# A minibinder against acyl carrier protein

The binder covered a mostly helical surface of a eukaryotic acyl carrier protein, where exposed leucine, valine and methionine side chains lay among aspartates and glutamates. The binder, 88 residues long, met this surface chiefly through its second helix.

Target sequence: MASALRGALLCHLRVPVALSRSNWDPLGSVARFMSSGHDDHLTKEEVIHRVLDVVKSFPKVDPSKVTPDVHFQKDLGLDSLDSVEIVMALEEEFKLEIPDKEADKIDSCNLAIEYIHNHPLAS

Starting binder: SHRLERLFRKVRRLIEEQAENPKEVENILKKEARKIRREIKQTRDGKEREELIEELSALAEFAKEVMGEPPERVLPLLERRIRRARQQ

Structure prediction before any mutation:
């Protein structure tokens, strides 16, 4: 009670105690550990949805064939320069610069999703 | 045009110096396409931007023509593109 701070300003510590619910979903627990220090990290689910939306937006792409595992050339019938265009569109969507050597490896949605989700600057 | 001729001369030099198989040709073409796309994003002048788009289109057309071909088959086709560009 002898607090020199009457506590009106201490109300700034309004803590939403439900920030992190412990869900014992085996797949979800790893993602929670990776993001414990920052609330602005992208979830894998968000990355998946945004990657699929970018790929579906391409004129040559049949949206019904786009899945998280789809291969750009083998499954969507795109050529290698189409894949370059897709990867560069993903750079714009997530505000990343992907080095050429890494961009050359990304030939499918799952590889794009993994690269972006593990990238510390993806937004 | 001078820009297209310069582009295809650069591609010819890179393939002659660095490519021994179809995959290396493909990687050279992809790298050059990425460079042009980055320049387009950084270019604000409308006329320069249109010229870069023309370069990218020409490179993309060429890449489709030579898909999967080894350097010895690509280089003659590239010479034809250089001659055509010089005549424009």
């Amino acid at each position: 009670m002898a607090s020199a701070l009457r506590g009106a300003l201490l109300c700034h510590l309004r803590v939403p105690v439900a920030l992190s619910r412990s869900n014992w979903d085996p797949l979800g627990s790893v993602a929670r550990f990776m993001s414990s220090g920052h609330d602005d990290h992208l979830t894998k689910e968000e990355v998946i949805h945004r990657v699929l939306d970018v790929v579906k937006s391409f004129p040559k792409v049949d949206p019904s064939k786009v899945t998280p595992d789809v291969h750009f050339q083998k499954d969507l019938g795109l050529d290698s320069l189409d894949s370059v265009e897709i990867v560069m569109a993903l750079e714009e969507e997530f505000k990343l610069e992907i080095p050429d050597k890494e961009a050359d490896k990304i030939d499918s949605c799952n590889l794009a999703i993994e690269y972006i989700h593990n990238h510390p600057l993806a937004s | 045009s001078h820009r297209l001729e310069r582009l295809f001369r650069k591609v010819r030099r890179l393939i002659e110096e660095q490519a021994e198989n179809p995959k290396e040709v493909e990687n050279i073409l992809k790298k050059e396409a990425r460079k042009i796309r980055r320049e387009i994003k950084q270019t604000r002048d409308g006329k320069e931007r249109e010229e870069l788009i023309e370069e990218l289109s020409a490179l993309a057309e060429f890449a489709k023509e030579v898909m999967g071909e080894p350097p010895e088959r690509v280089l003659p086709l590239l010479e034809r593109r250089i001659r055509r560009a010089r005549q424009q």

All structures and effects described here came from computation, and none was measured by experiment. Each trial was built from and compared with the reference, meaning the best design up to that point.

## Helix 2, helix 3 and the following loop

Trial 1. Bearing the replacements arginine 37 to leucine and methionine 67 to lysine, the binder was predicted to bind more strongly. On helix 2, Arg37 had touched target Val84 and Met88 and formed a salt bridge with Glu85. Leu37 kept only Met88, a suitable nonpolar partner. In the loop, Met67 had rested on target Asp79, whereas Lys67 just grazed Gln73. Binder Lys64 now paired with Asp79, and binder Ala63 left target Leu81. Either replacement could have supplied the gain, and both were carried forward.

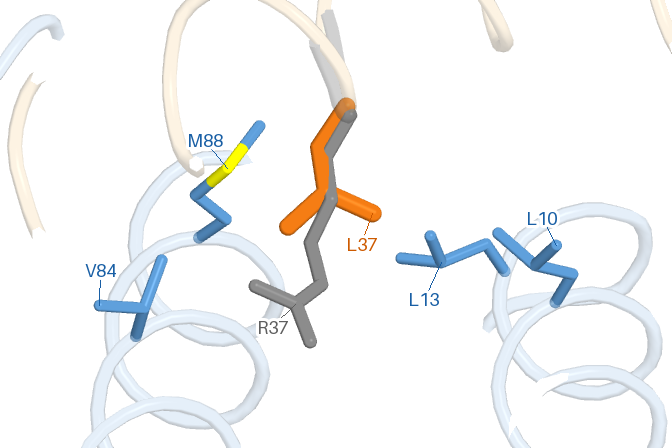
Arginine 37 to leucine near target Val84 and Met88, with the old binder laid onto the new pose, the old side chain gray, the new one orange and target residues blue. In every panel, a dashed line is a polar contact in that particular model; a bond that most other predictions lack is treated as absent in the text.

Trial 2. The variant arginine 49 to leucine showed essentially no change in computed affinity and was not kept. On helix 3, Arg49 had sat near the like charge of target Arg14, while Leu49 made no lasting contact. Removing a repulsion might have helped, but the pose also shifted, complicating the comparison.

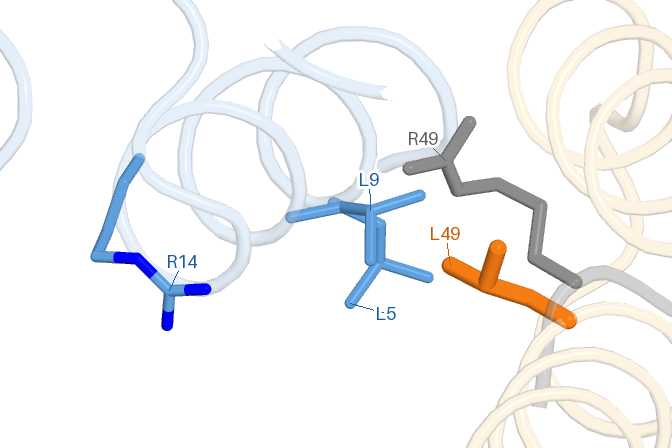
Arginine 49 to leucine, with target Leu5, Leu9 and Arg14.

Trial 3. Changing arginine 34 to isoleucine and serine 57 to isoleucine made for a far looser binder in the prediction. On helix 2, Arg34 had lain against target Met88 and formed salt bridges with Asp100 and Asp104, while Ser57 on helix 3 only brushed target Arg6. The variant could not be placed reliably and was dropped. Lost charge pairing seemed the likelier cause.

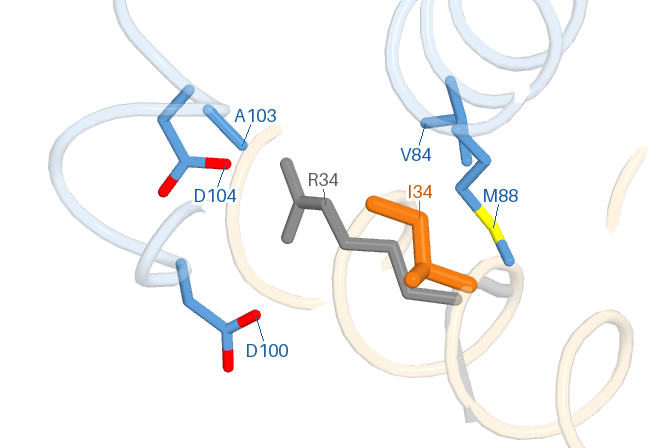
Arginine 34 to isoleucine, laid onto the reference pose near target Met88, Asp100 and Asp104.

## Across from the target's aspartates

Trial 4. With lysine 31 changed to arginine and lysine 67 to glutamine, the binder was expected to bind more strongly. Lys31 on helix 2 had scarcely reached target Asp100. Arg31 lay against it and formed a salt bridge with Asp104, as suits a broad guanidinium group facing carboxylates. Gln67 gave up the faint contact with target Gln73, and binder Arg34 gained target Ala103. The contacts pointed to Arg31, although its effect was not isolated. Both replacements entered the reference.

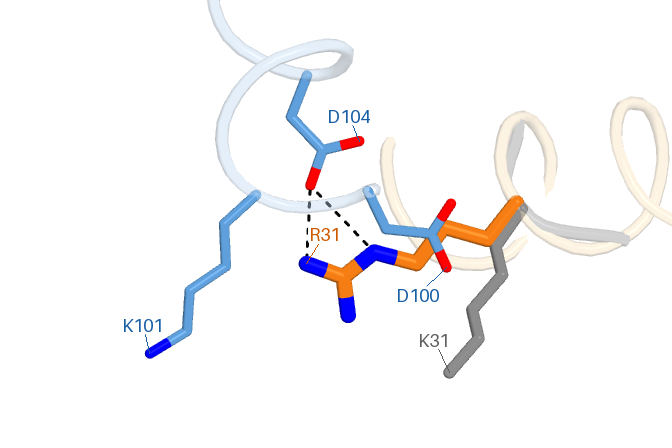
Lysine 31 to arginine, with target Asp100, Lys101 and Asp104.

Trial 5. The variant combining glutamate 26 to lysine with arginine 31 to aspartate showed a large loss in predicted affinity. Glu26 on helix 2 had hydrogen-bonded to target Ser80, and Arg31 had engaged the target's aspartates. No dependable pose emerged, and the reference stood. Asp31 would probably repel those acids, though either charge reversal could have contributed.

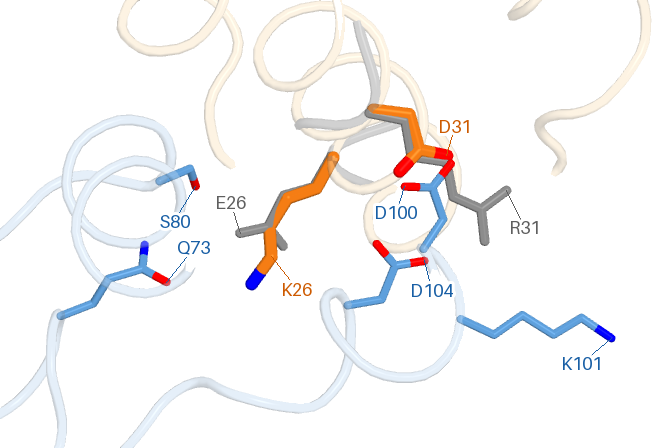
Glutamate 26 to lysine and arginine 31 to aspartate, laid onto the reference pose near target Ser80, Asp100 and Asp104.

Trial 6. Changing arginine 34 to leucine and arginine 38 to glutamate was predicted to make the binder far looser. Arg34 had combined nonpolar contacts with salt bridges, while Arg38, a turn further along, only skimmed target Met88, Glu91 and Ile98. The variant's placement was uncertain, plausibly because helix 2 had lost positive charge opposite an acidic surface. It was discarded.

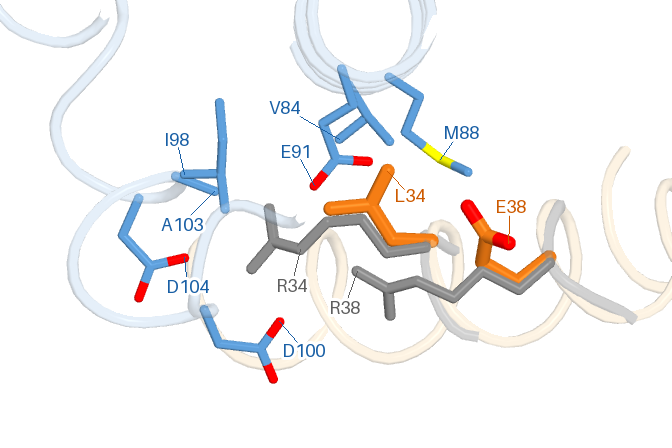
Arginine 34 to leucine and arginine 38 to glutamate, laid onto the reference pose near target Met88, Glu91, Asp100 and Asp104.

## Helix 1

Trial 7. Bearing the replacement lysine 10 to arginine, the binder had about the same modelled binding strength. Neither side chain made steady contact with the target, which probably explained the indifference. Lys10 stayed.

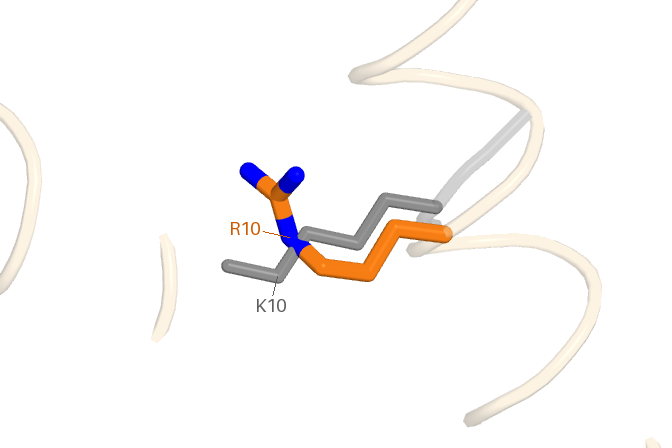
Lysine 10 to arginine, with no target residue near enough to draw.

## Around target Val84 and Met88

Trial 8. The variant arginine 34 to lysine with leucine 56 to histidine showed a loss in computed affinity and was not kept. Lys34 retained target Val84, Met88 and the Asp100 salt bridge, and added a bridge to Glu91 and a hydrogen bond to the Ile98 backbone, but lost Ala103 and Asp104. On helix 3, position 56 traded a light touch on target Leu81 for one on Glu85. Binder Lys30 and Ala63 gained target Leu81, while binder Glu26 lost its hydrogen bond to Ser80. These mixed changes did not clearly explain the result.

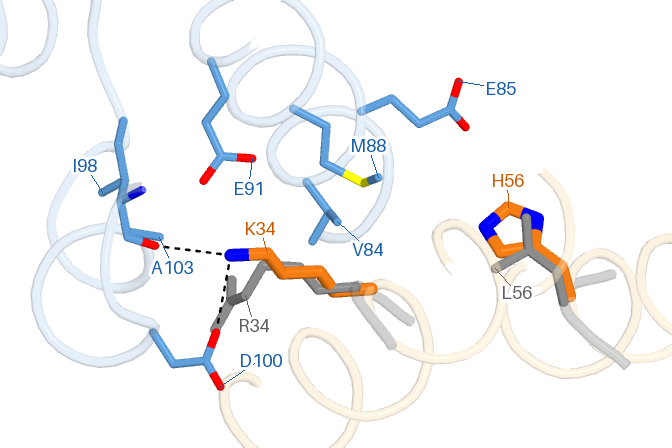
Arginine 34 to lysine and leucine 56 to histidine, with target Glu85, Met88, Glu91, Ile98 and Asp100.

Trial 9. Changing arginine 34 to tyrosine and leucine 37 to isoleucine gave a far looser binder by computation. Both original residues had touched target Met88, but the variant had no trustworthy pose to compare and was set aside. Tyrosine could not supply arginine's salt bridges, and isoleucine, branched close to the backbone, may also have fitted poorly.

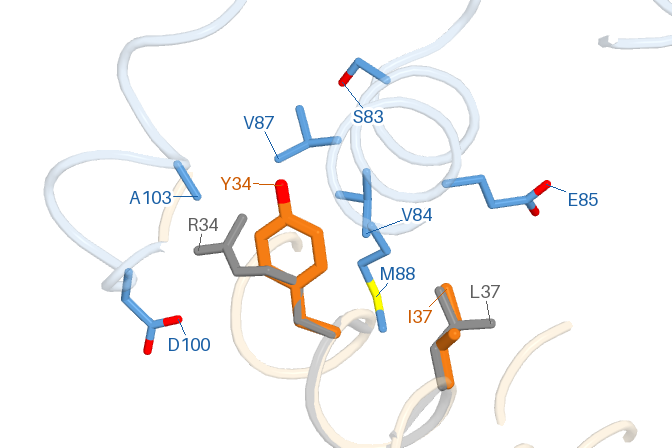
Arginine 34 to tyrosine and leucine 37 to isoleucine, laid onto the reference pose near target Val84, Met88 and Asp100.

Trial 10. With arginine 31 changed to lysine and arginine 34 to isoleucine, the binder was predicted to bind much less strongly. Its position on the target was unresolved, and the reference remained. An earlier reference had accommodated Lys31, so suspicion fell mainly on losing Arg34's bridges to target Asp100 and Asp104.

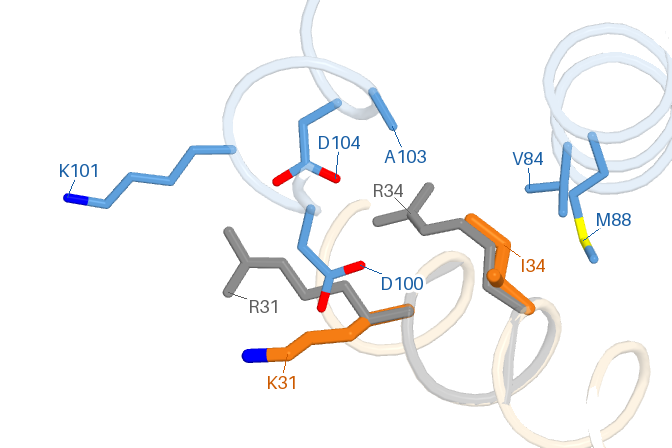
Arginine 31 to lysine and arginine 34 to isoleucine, laid onto the reference pose near target Asp100 and Asp104.

Trial 11. The variant alanine 33 to methionine showed a large gain in predicted affinity. On helix 2, Ala33 had hardly reached target Leu81 and Val84, whereas Met33 settled against both and against Ser80. Its long, flexible side chain probably filled space over this nonpolar patch. Binder Lys23 gained a hydrogen bond to the backbone of target Asp104, and binder Lys30 one to Gln73. Binder Arg34 stopped pressing on target Asp100 but kept the salt bridge. Made alone, this replacement could take the credit, and it joined the reference.

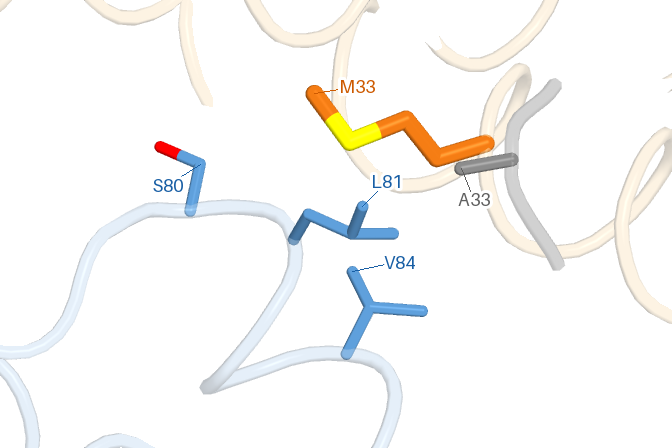
Alanine 33 to methionine, with target Ser80, Leu81 and Val84.

Trial 12. Changing arginine 31 to histidine and arginine 34 to asparagine was expected to make the binder far looser. The variant yielded no reliable complex and was dropped. These shorter, largely neutral side chains presumably could not replace the salt bridges to target Asp100 and Asp104, even with binder Met33 present.

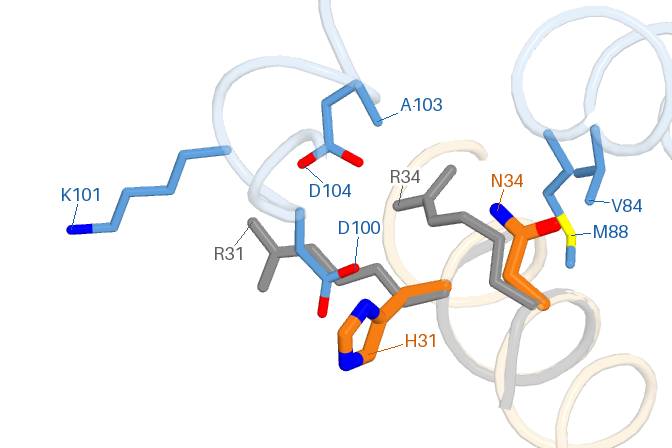
Arginine 31 to histidine and arginine 34 to asparagine, laid onto the reference pose near target Asp100 and Asp104.

## Toward target Gln73 and Asp79

Trial 13. Bearing lysine 10 to arginine and lysine 30 to glutamine, the binder was predicted to bind about as strongly as the reference. Position 10 again had no stable partner. On helix 2, Gln30 kept target Val84 but lost Ser80 and the hydrogen bond to Gln73, suggesting that those interactions contributed little. Neither replacement was kept.

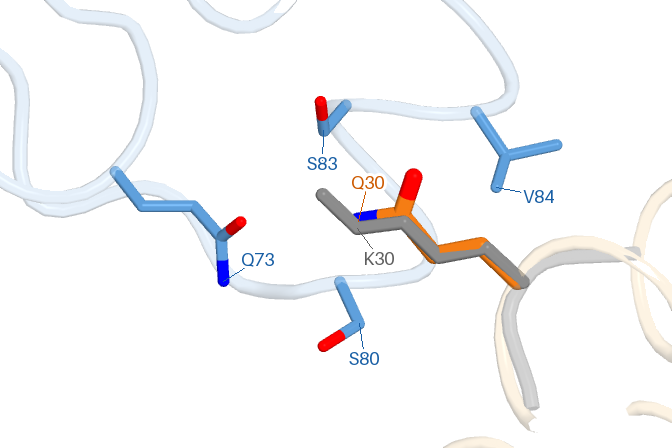
Lysine 30 to glutamine, with target Gln73, Ser80 and Val84.

Trial 14. The variant lysine 30 to leucine with arginine 34 to serine showed a large loss in modelled affinity. It lacked a credible pose and was discarded. Since position 30 had tolerated losing its charge and its bond to target Gln73, the likelier cause was that serine offered neither Arg34's reach nor its charge.

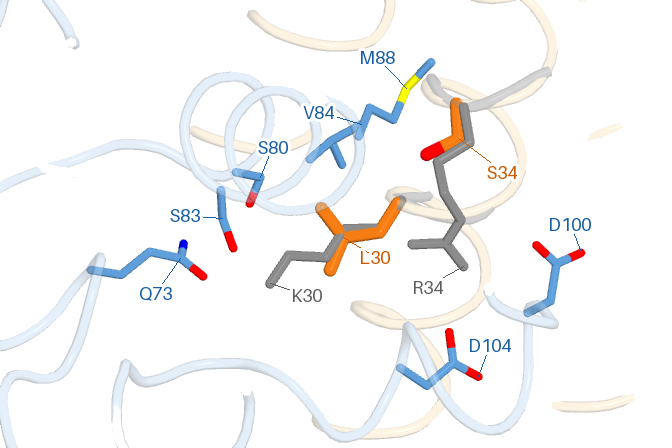
Lysine 30 to leucine and arginine 34 to serine, laid onto the reference pose near target Gln73, Val84, Asp100 and Asp104.

Trial 15. Changing lysine 64 to leucine left the binder neither clearly tighter nor looser in the prediction. On helix 3, Lys64 had lain against target Asp79 in a salt bridge, while Leu64 merely grazed it. The bridge may have been worth little, as is common where water competes for charges. The reference kept Lys64.

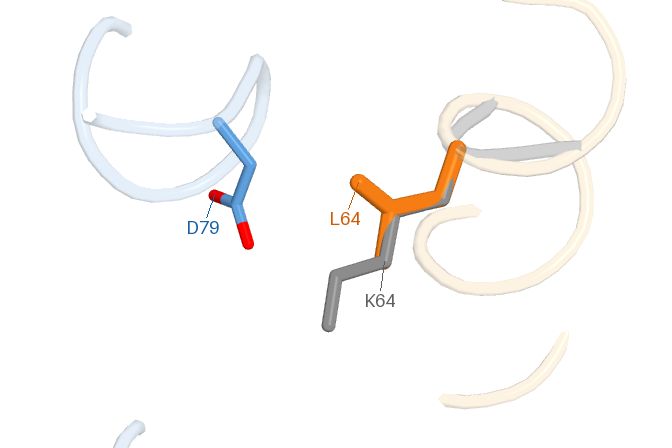
Lysine 64 to leucine beside target Asp79, with the old binder laid onto the new pose.

## Between target Met88 and Asp104

Trial 16. With arginine 31 changed to alanine and arginine 34 to tryptophan, the binder was predicted to bind much less strongly. Ala31 touched target Asp104, and Trp34 spread over target Val84, Val87, Met88, Glu91, Ile98, Asp100 and Ala103, hydrogen-bonding to Asp100. Binder Lys41 gained target Met88. However, the arginines' salt bridges disappeared, as did binder Lys23's bond to the target backbone. Broader packing apparently could not make up for lost charge pairing, and the variant was not kept.

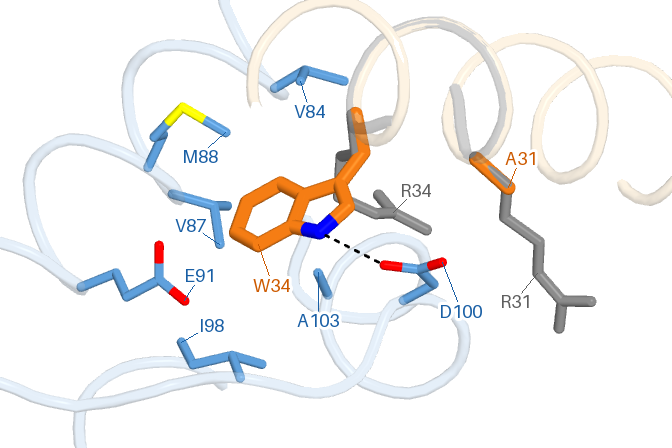
Arginine 31 to alanine and arginine 34 to tryptophan near target Val84, Met88, Ile98 and Asp100, with the old binder laid onto the new pose.

## The whole interface

The best design was that of trial 11, predicted to bind far better than the start. It carried Arg31, Met33, Leu37 and Gln67, and its interface was modelled with confidence.

Final binder: SHRLERLFRKVRRLIEEQAENPKEVENILKREMRKILREIKQTRDGKEREELIEELSALAEFAKEVQGEPPERVLPLLERRIRRARQQ

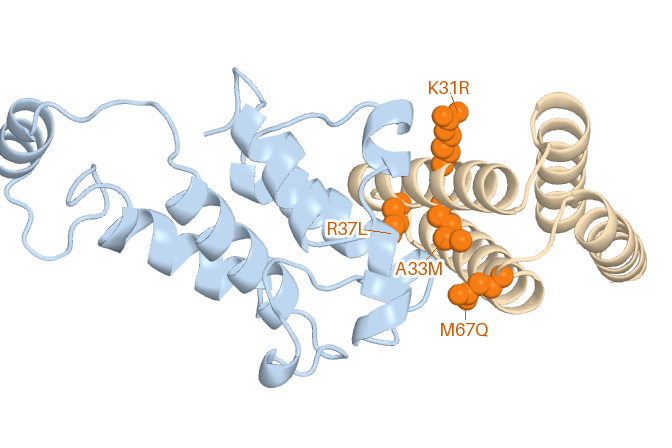
The final complex, with the target pale blue, the binder pale orange and side chains that differ from the start as orange spheres.

The predictions favored a helix 2 that matched both the nonpolar and the acidic parts of this target. A long hydrophobic side chain at binder position 33, covering target Leu81 and Val84, had the clearest support. Binder Leu37 met target Met88, although it was never tested alone, and binder Leu56 and Ala60 rested against target Leu81. Arginines at binder positions 31 and 34 were favored opposite target Asp100 and Asp104, with binder Arg38 and Lys41 extending the charge pairing to target Glu91 and Glu92.

Binder positions 10, 30, 49 and 64 each tolerated a replacement without benefit. The predictions disfavored variants that put acidic residues at 31 or 38, and every variant lacking Arg34, although each of these also carried another replacement. Among the latter, the lysine variant suffered least, suggesting that position 34 called for length and positive charge together, and that small, hydrophobic or aromatic substitutes were best avoided there.